# Designing a minibinder against lactoylglutathione lyase

The binder covered a patch of lactoylglutathione lyase made of several strands, a connecting loop and a neighboring helix. Aromatic and aliphatic side chains lay there among lysines and acidic residues. All structures and binding outcomes described here were predicted by computation, and none was measured.

Target sequence: MSLSAEEVSAACAEPDPSTADFIMQQTMYRIKDPKASLNFYTRVLGMRLLKKFDFPEAKFSLYFMGYEAKEDIPTDEKERTKWCFSRRATIELTHNWGTESDPDFKGYHNGNSDPRGFGHIGLAVPDVEAACERFEKLGVKFVKKPNEGRMKGLAFVQDPDGYWIEILNGGNLTAM

Starting binder, 63 residues: GKSNFDEEDKRFIFFFALSIVLQYFGEDAISDKELEELVEYYAERSKTIEEVINGILKEIKDR

Modelled complex:
């Protein structure tokens, strides 16, 4: 049943002052093939690799992706790690070694079919149609193109693991 | 000798390593006290955070 405005307000609390400096630091995805994901997140979406970690004894690697300027990435490895963990809105790509070459691995569930779970991330862009035209030329898979269906001007694309990415304009970005 | 890591660095390393241990080796793989001791040990012998953590993970795996 839909909540009334009063019920919504009652369910919300004022933030405690101790949370004033919290940031949304990361969303973690498990990925099958880091070469494919790194290419997609850098070439297609324009993100940068902020920091790579290898943990051989646990047989996995992490790749932090985000929209940071190249000149802001520290060259000192200790400082780079600390800097990375203080960046907002990063994506942590987790590669458990072997998934890229296992013929029996069916891939990771993306949450958009039964059983439903995590849905998607969203990228706000200045010009959804221009971005998506470029994505089409780059061979990106679409769940929904911006001129299709009821939500014109909004698109859903998929990364190499099939995770959904909403492409939107929030009204405060300038189209170029 | 001299460590490349101050106390704040060691606390960060402790919790980063603990997160990996819980996810990949299980809650009972190491006590908090022993993990803290390994952080101290490898922090004096490593140049990067990853080196400290990987030293710890190897020690746990070899047990």
């Amino acid at each position: 049943m839909s909540l009334s405005a009063e019920e919504v307000s009652a369910a919300c609390a004022e933030p405690d002052p101790s949370t004033a400096d919290f940031i949304m630091q990361q969303t973690m995805y498990r990925i099958k093939d880091p070469k494919a994901s790194l290419n997609f997140y850098t070439r297609v979406l324009g993100m940068r690799l902020l920091k790579k970690f290898d943990f051989p004894e646990a047989k996995f690697s992490l790749y932090f992706m985000g929209y940071e300027a190249k000149e802001d990435i520290p060259t000192d490895e200790k400082e780079r790690t600390k800097w990375c963990f203080s960046r907002r809105a990063t994506i942590e790509l987790t590669h458990n070694w072997g998934t890229e070459s296992d013929p029996d691995f069916k891939g990771y569930h993306n949450g958009n079919s039964d059983p439903r779970g995590f849905g998607h991330i969203g990228l706000a862009v200045p010009d959804v149609e221009a971005a998506c035209e470029r994505f089409e030329k780059l061979g990106v898979k679409f769940v929904k193109k911006p001129n299709e269906g009821r939500m014109k001007g909004l698109a859903f694309v998929q990364d190499p693991d099939g995770y959904w990415i909403e492409i939107l304009n929030g009204g405060n970005l300038t189209a170029m | 000798g001299k460590s490349n890591f101050d106390e704040e660095d060691k606390r960060f390393i402790f919790f980063f390593a603990l997160s990996i241990v819980l996810q990949y080796f299980g809650e009972d793989a190491i006590s908090d006290k022993e993990l803290e001791e390994l952080v101290e040990y490898y922090a004096e012998r490593s140049k990067t955070i990853e080196e400290v953590i990987n030293g710890i993970l190897k020690e746990i795996k070899d047990r």

From binder helix 1, Phe12, Phe16 and Ile20 together covered target Phe53, Phe55, Phe60, Leu62, Thr81 and Phe85, while binder Asp9 paired with target Lys78 and Lys82. Binder helix 3 ran from the target's helix along a strand to the loop bearing target Glu57. Each step mutated the incumbent, the best design so far, and was compared with it.

## The edges of the hydrophobic patch

Step 1 introduced p.Tyr24Met/p.Ile53Val/p.Asn54Ile, and predicted affinity fell far below the incumbent's. Binder Tyr24 had rested against target Ala58 and Phe60 and hydrogen-bonded to target Asn96. Binder Ile53 and Asn54 had touched target Phe55, with Asn54 also bonding to the backbone of target Asp54. The new side chains were unsuited to either hydrogen bond, but the variant could not be placed reliably, so the cause stayed uncertain.

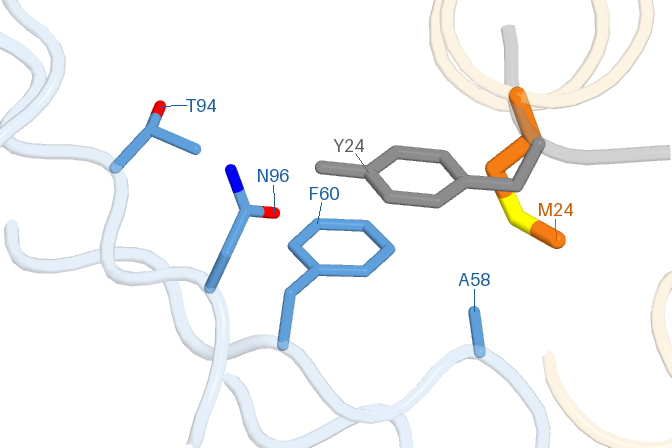
The p.Tyr24Met site, with the old side chain in gray, the new one in orange, and target Ala58, Phe60, Thr94 and Asn96 in blue. Here and below, any dashes link polar atoms that lie close in one sampled model; a bond that most other predictions lack is treated as absent in the text.

In step 2, p.Asn4Leu/p.Val21Ile/p.Lys61Arg left the modeled hold on the target about as it was. Binder residue 4 bonded to target Lys78 through its backbone, which leucine could do too, and binder residue 21 had no lasting contact. Binder Arg61 kept the salt bridge to target Glu57. The starting design remained the incumbent.

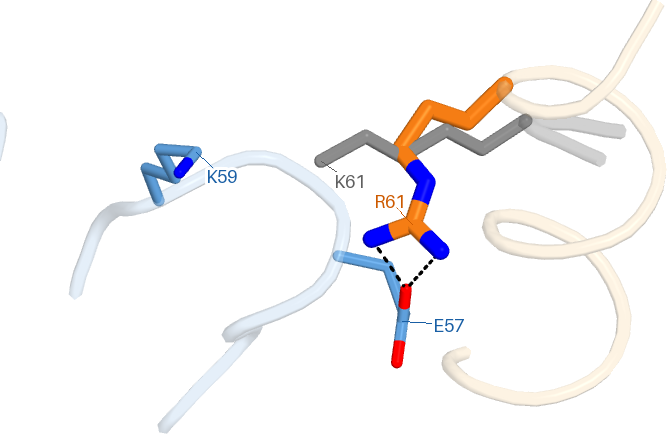
Binder p.Lys61Arg beside target Glu57 and Lys59.

The predicted effect of p.Tyr24Arg, in step 3, was positive. Arginine gave up target Ala58 but kept the packing against target Phe60 and the hydrogen bond to target Asn96. Elsewhere, binder Asn54 gained contact with target Pro56, and binder Phe25 left target Ala58. A long aliphatic stem with a hydrogen-bonding tip plausibly suited this mixed site, although the contacts did not establish why it surpassed tyrosine. This variant became the incumbent.

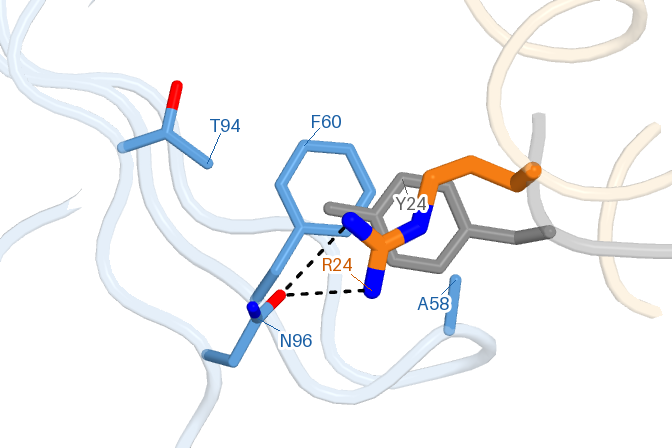
Binder p.Tyr24Arg among target Ala58, Phe60, Thr94 and Asn96.

Step 4 set p.Arg24Phe/p.Lys61His against the target, and the prediction was strongly unfavorable. Binder Phe24 lay against target Ala58 and Phe60 but had no polar group for target Asn96. Binder His61 made a hydrogen bond to target Glu57 in place of a salt bridge, and binder Glu50 lost its bridge to target Lys51. Any of these polar losses could have contributed.

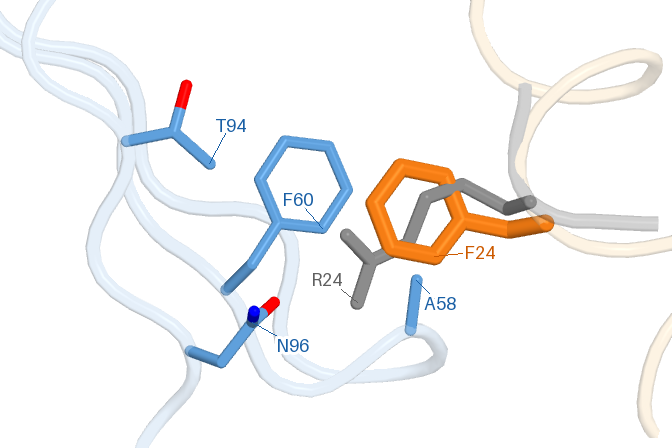
Binder p.Arg24Phe with target Ala58, Phe60, Thr94 and Asn96.

## The aromatic center and its neighbors

In step 5, the consequence of p.Glu8Gln/p.Glu50Ser/p.Ile53Phe was greatly weakened predicted binding. Binder Glu8 had only grazed target Lys82, whereas binder Glu50 had paired with target Lys51 and leaned on target Phe53. Serine removed that charge, and a ring at binder position 53 may have crowded target Phe55. No dependable model of the complex emerged to test either idea.

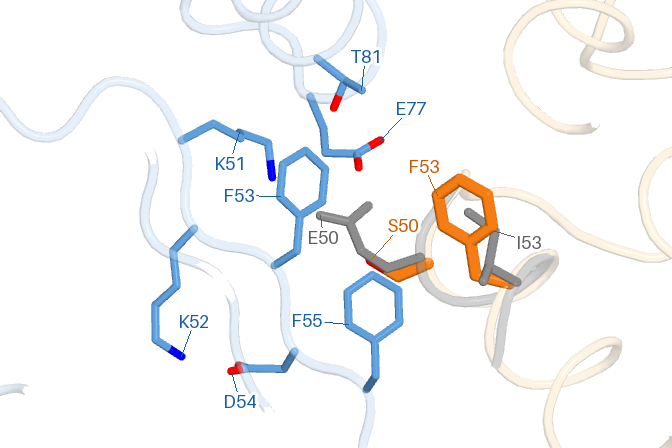
Binder p.Glu50Ser/p.Ile53Phe near target Lys51, Phe53, Asp54 and Phe55.

For step 6, p.Phe16Lys/p.Ile49Asn, the predicted outcome was a large loss of affinity. Binder Phe16 had sat among target Phe53, Phe55, Leu62 and Phe85, and binder Ile49 against target Lys78 and Thr81. The variant found no convincing placement. Burying charged or polar groups costs them their favorable interactions with water, a likely penalty for either mutation.

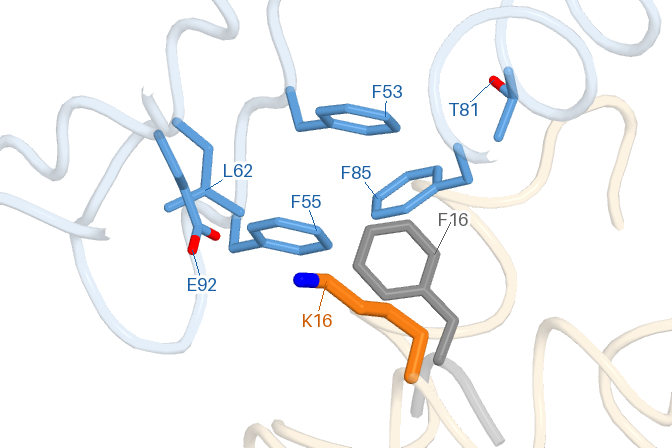
Binder p.Phe16Lys with target Phe53, Phe55, Leu62, Phe85 and Glu92.

Step 7 brought p.Phe16Val/p.Ile20Asp/p.Lys61Asn, and computed affinity was sharply lowered. Valine offered less surface to the aromatic cluster, aspartate put a charge where binder Ile20 had met target Phe55 and Phe60, and asparagine could not form a salt bridge with target Glu57. The bound arrangement was uncertain, so all three remained suspects.

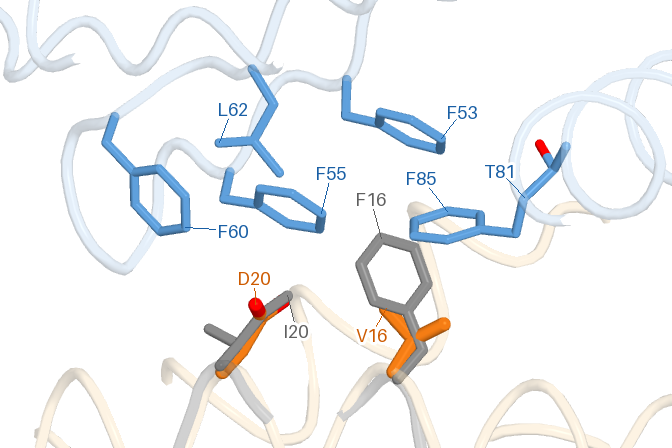
Binder p.Phe16Val/p.Ile20Asp, laid onto the earlier design's pose, near target Phe53, Phe55, Phe60, Leu62 and Phe85.

## Helix 3 and the target's strand and loop

In step 8, p.Glu8Gln/p.Glu50Thr/p.Lys61His left the predicted hold looser. Binder Gln8 still only brushed target Lys82. Binder Thr50 hydrogen-bonded to target Glu77 but gave up target Lys51 and Phe53, while binder His61 again traded the salt bridge to target Glu57 for a hydrogen bond. The lost charge pairs probably outweighed any relief from removing an acid near target Glu77.

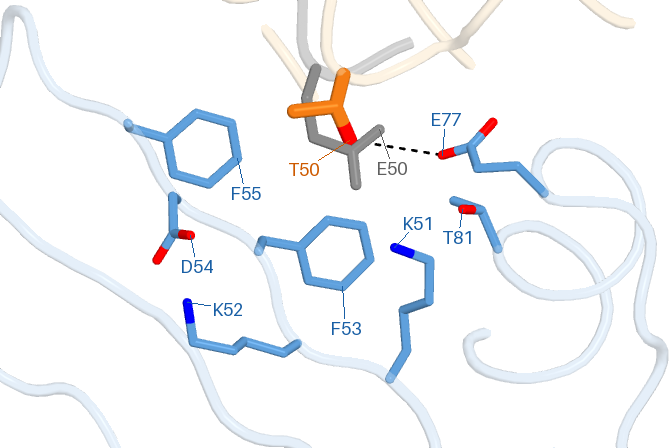
Binder p.Glu50Thr near target Lys51, Phe53, Asp54 and Glu77.

The computed effect of p.Arg63Lys, in step 9, was neutral. Neither side chain at the binder's C terminus held a steady contact with the target, and the charge was conserved. The incumbent kept its arginine.

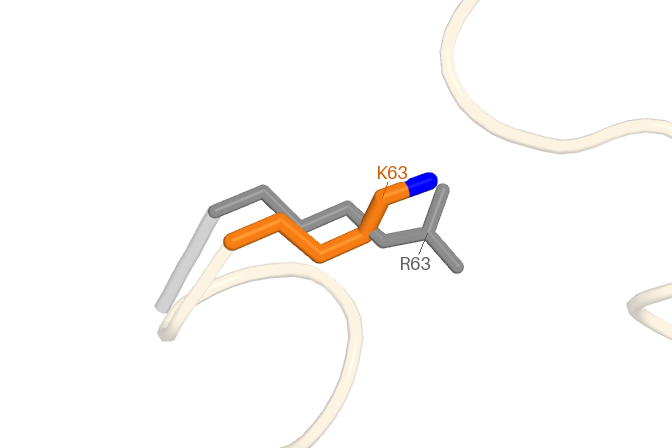
Binder p.Arg63Lys, with no target residue near enough to be drawn.

Step 10 presented p.Asp9Glu/p.Phe16Ile/p.Asn54Val to the target, with a highly unfavorable predicted result. The mutations lengthened the acid that had paired with target Lys78 and Lys82, removed the binder's central ring, and removed the amide at the position that had bonded to the backbone of target Asp54. No trustworthy complex was obtained, and their separate costs were unknown.

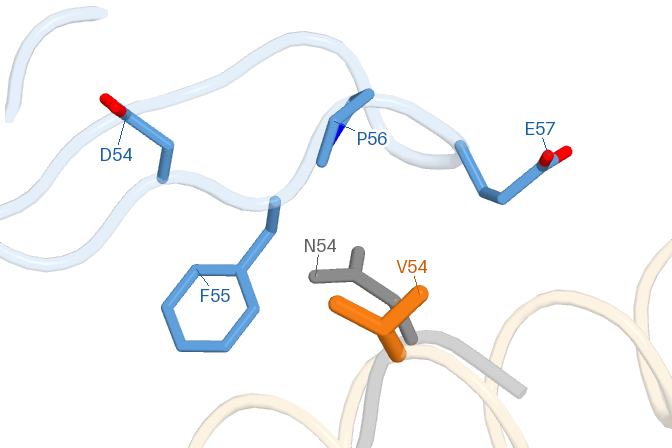
Binder p.Asn54Val beside target Asp54, Phe55, Pro56 and Glu57.

In step 11, p.Phe5Tyr/p.Asn54Thr resulted in weakened modeled binding. Binder Tyr5 lay against target Lys78 as phenylalanine had. Binder Thr54, however, lost the backbone hydrogen bond and only skimmed target Asp54 through Glu57, and binder Glu50 lost its bridge to target Lys51. The contacts suggested that threonine lacked asparagine's reach, though it was not tested alone.

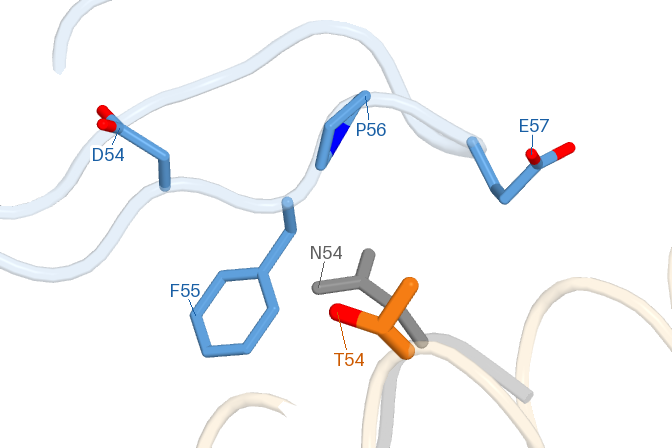
Binder p.Asn54Thr beside target Asp54, Phe55, Pro56 and Glu57.

## Helix 1 and the polar rim

For step 12, p.Gln23Glu, the prediction was essentially no change in affinity. Binder Gln23 had lacked a steady partner, and glutamate formed a salt bridge with target Arg30. The cost of desolvating the pair may have canceled its benefit, and binder Glu50 also came near the like charge of target Asp54. The mutation was not kept.

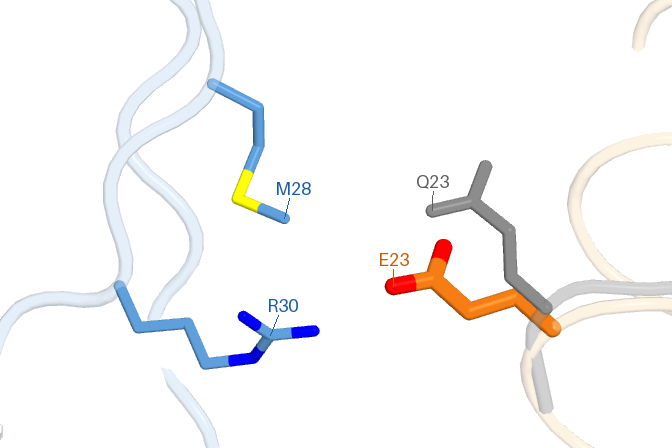
Binder p.Gln23Glu with target Met28 and Arg30.

Step 13 introduced p.Gly1Ser/p.Leu18Lys, and predicted affinity rose above the incumbent's. Neither binder position made steady contact with the target before or after. The only new feature was the approach of binder Glu50 to the similarly charged target Asp54, so the contacts did not explain the gain. Both mutations were carried forward alongside binder Arg24.

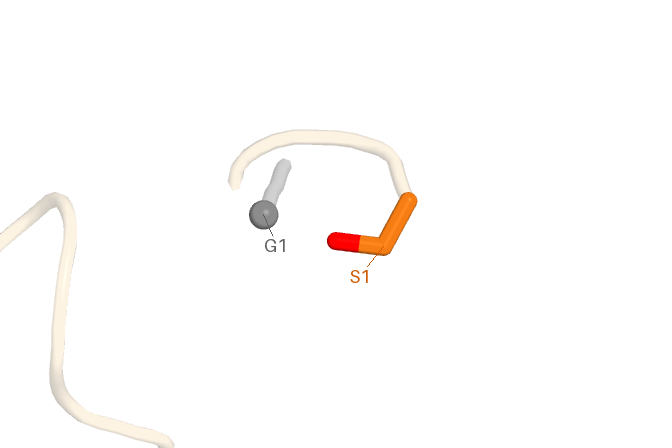
Binder p.Gly1Ser, with the old binder laid onto the new pose and no target residue close enough to draw.

In step 14, p.Gln23Glu/p.Lys61Arg left the expected hold much as it was. Binder Glu23 again paired with target Arg30, and binder Arg61 preserved the bridge to target Glu57. As in step 12, an added salt bridge brought no evident benefit, and the incumbent stayed.

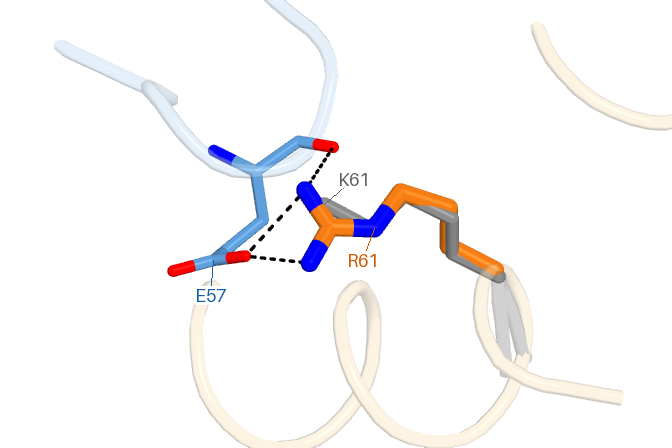
Binder p.Lys61Arg with target Glu57.

The modeled effect of p.Ser19Arg/p.Glu27Lys/p.Lys61Arg, in step 15, was positive. Where binder Ser19 had lacked a partner, arginine lay against target Phe85 and formed a salt bridge with target Glu92. Binder Lys27 made no steady contact, and binder Arg61 added a hydrogen bond to the backbone of target Glu57. Binder Phe16 also gained contact with target Thr81, as did binder Asn54 with target Glu57. Binder Arg19, joining packing to charge pairing, was a plausible contributor, but no variant isolated it. All three mutations entered the incumbent.

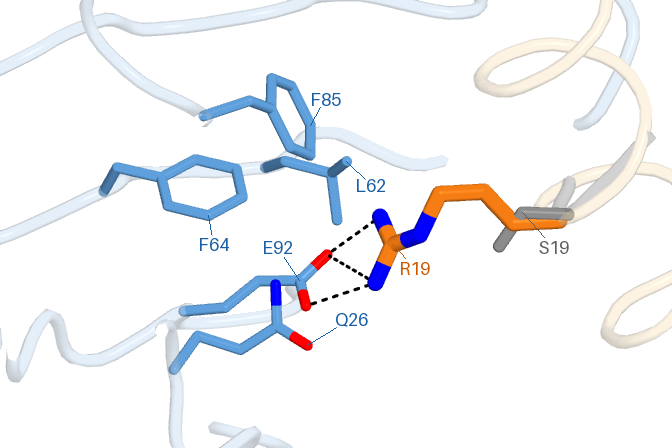
Binder p.Ser19Arg among target Gln26, Leu62, Phe64, Phe85 and Glu92.

## Around the target's phenylalanines

Step 16 set p.Ile20Met/p.Gln23Phe/p.Glu50Asp against the target, and the prediction was strongly unfavorable. Binder Met20 kept target Phe60 but exchanged target Phe55 for Leu62, and binder Phe23 found no stable partner. Binder Asp50 retained the bridge to target Lys51 while losing the packing against target Phe53 and a hydrogen bond to the backbone of target Asp54. Side-chain shape and length seemed to matter even where hydrophobicity or charge was conserved.

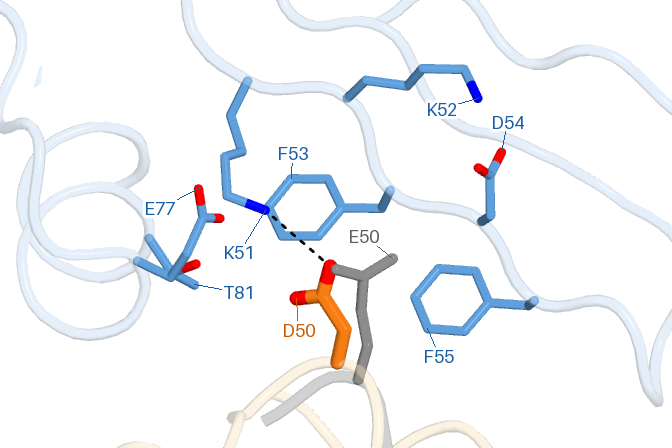
Binder p.Glu50Asp near target Lys51, Phe53, Asp54 and Glu77.

In step 17, the consequence of p.Phe16Trp/p.Arg61Lys was much weaker computed binding. Binder Trp16 kept most of its neighbors but lost target Leu62, and binder Glu50 lost its bond to the backbone of target Asp54. Binder Lys61 engaged target Glu57 just as arginine had. Since lysine and arginine had looked interchangeable in steps 2 and 14, a poor fit of the larger ring was the likelier cause.

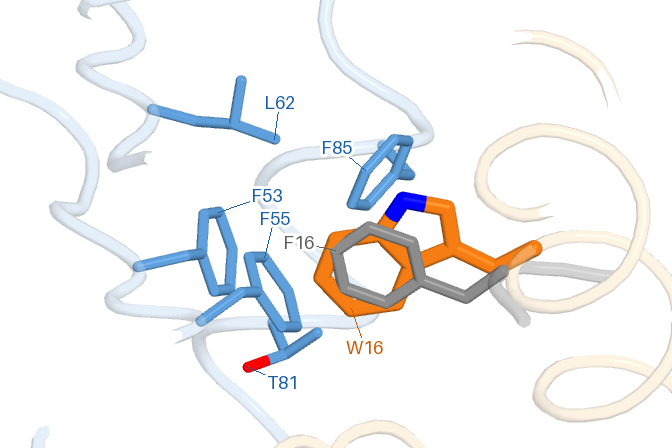
Binder p.Phe16Trp among target Phe53, Phe55, Leu62, Thr81 and Phe85.

For step 18, p.Phe15Asn, the predicted outcome was no appreciable change in affinity. Binder Phe15 had touched target Phe85, and asparagine made no lasting contact. That ring was apparently dispensable, perhaps because binder Phe12, Phe16 and Arg19 also covered target Phe85. The incumbent was retained.

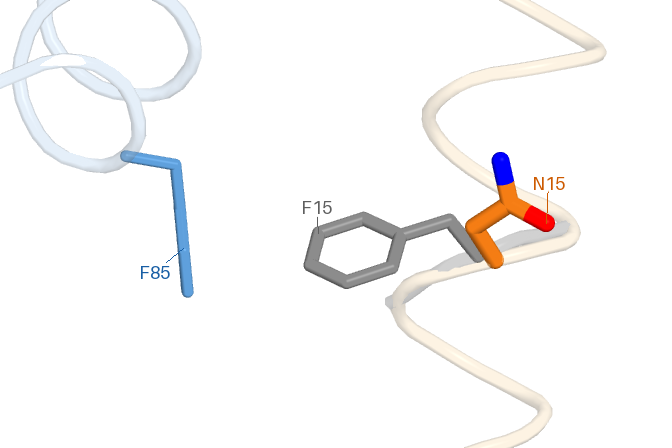
Binder p.Phe15Asn beside target Phe85.

## The whole interface

The best design was the one from step 15, which carried p.Gly1Ser/p.Leu18Lys/p.Ser19Arg/p.Tyr24Arg/p.Glu27Lys/p.Lys61Arg. Its predicted binding was far better than that of the starting design, and its interface was modeled with confidence.

Final binder: SKSNFDEEDKRFIFFFAKRIVLQRFGKDAISDKELEELVEYYAERSKTIEEVINGILKEIRDR

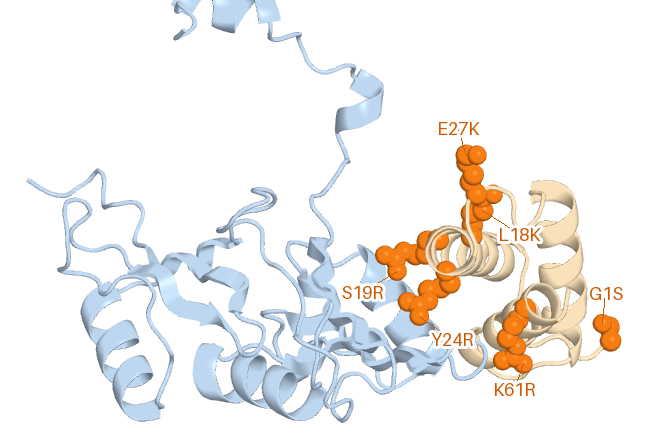
The whole final complex, with the target in pale blue, the binder in pale orange and the side chains that differ from the start as orange spheres.

The predictions favored a closely fitted hydrophobic center, with binder Phe16 in the target's aromatic cluster and binder Ile20, Ile49 and Ile53 around it. Every variant that replaced one of these fared far worse, although each also carried other mutations. Binder Phe12 and Leu57 added packing but were never varied.

Around that center, the predictions favored long, basic side chains on the binder: Arg24 against target Phe60 and Asn96, the only gain traced to a single mutation; probably Arg19 against target Phe85 and Glu92; and lysine or arginine at position 61 for target Glu57. The better designs also kept binder Asp9 for target Lys78 and Lys82, binder Glu50 for target Lys51 and Phe53, and binder Asn54 for the target's backbone.

The changes to avoid, judging from predictions on combined mutations, were charge or altered size in the center, shorter side chains at binder position 50, beta-branched ones at 54, nonpolar ones at 24, and loss of the positive charge at 61. An extra salt bridge from binder position 23 and the ring at position 15 made little predicted difference.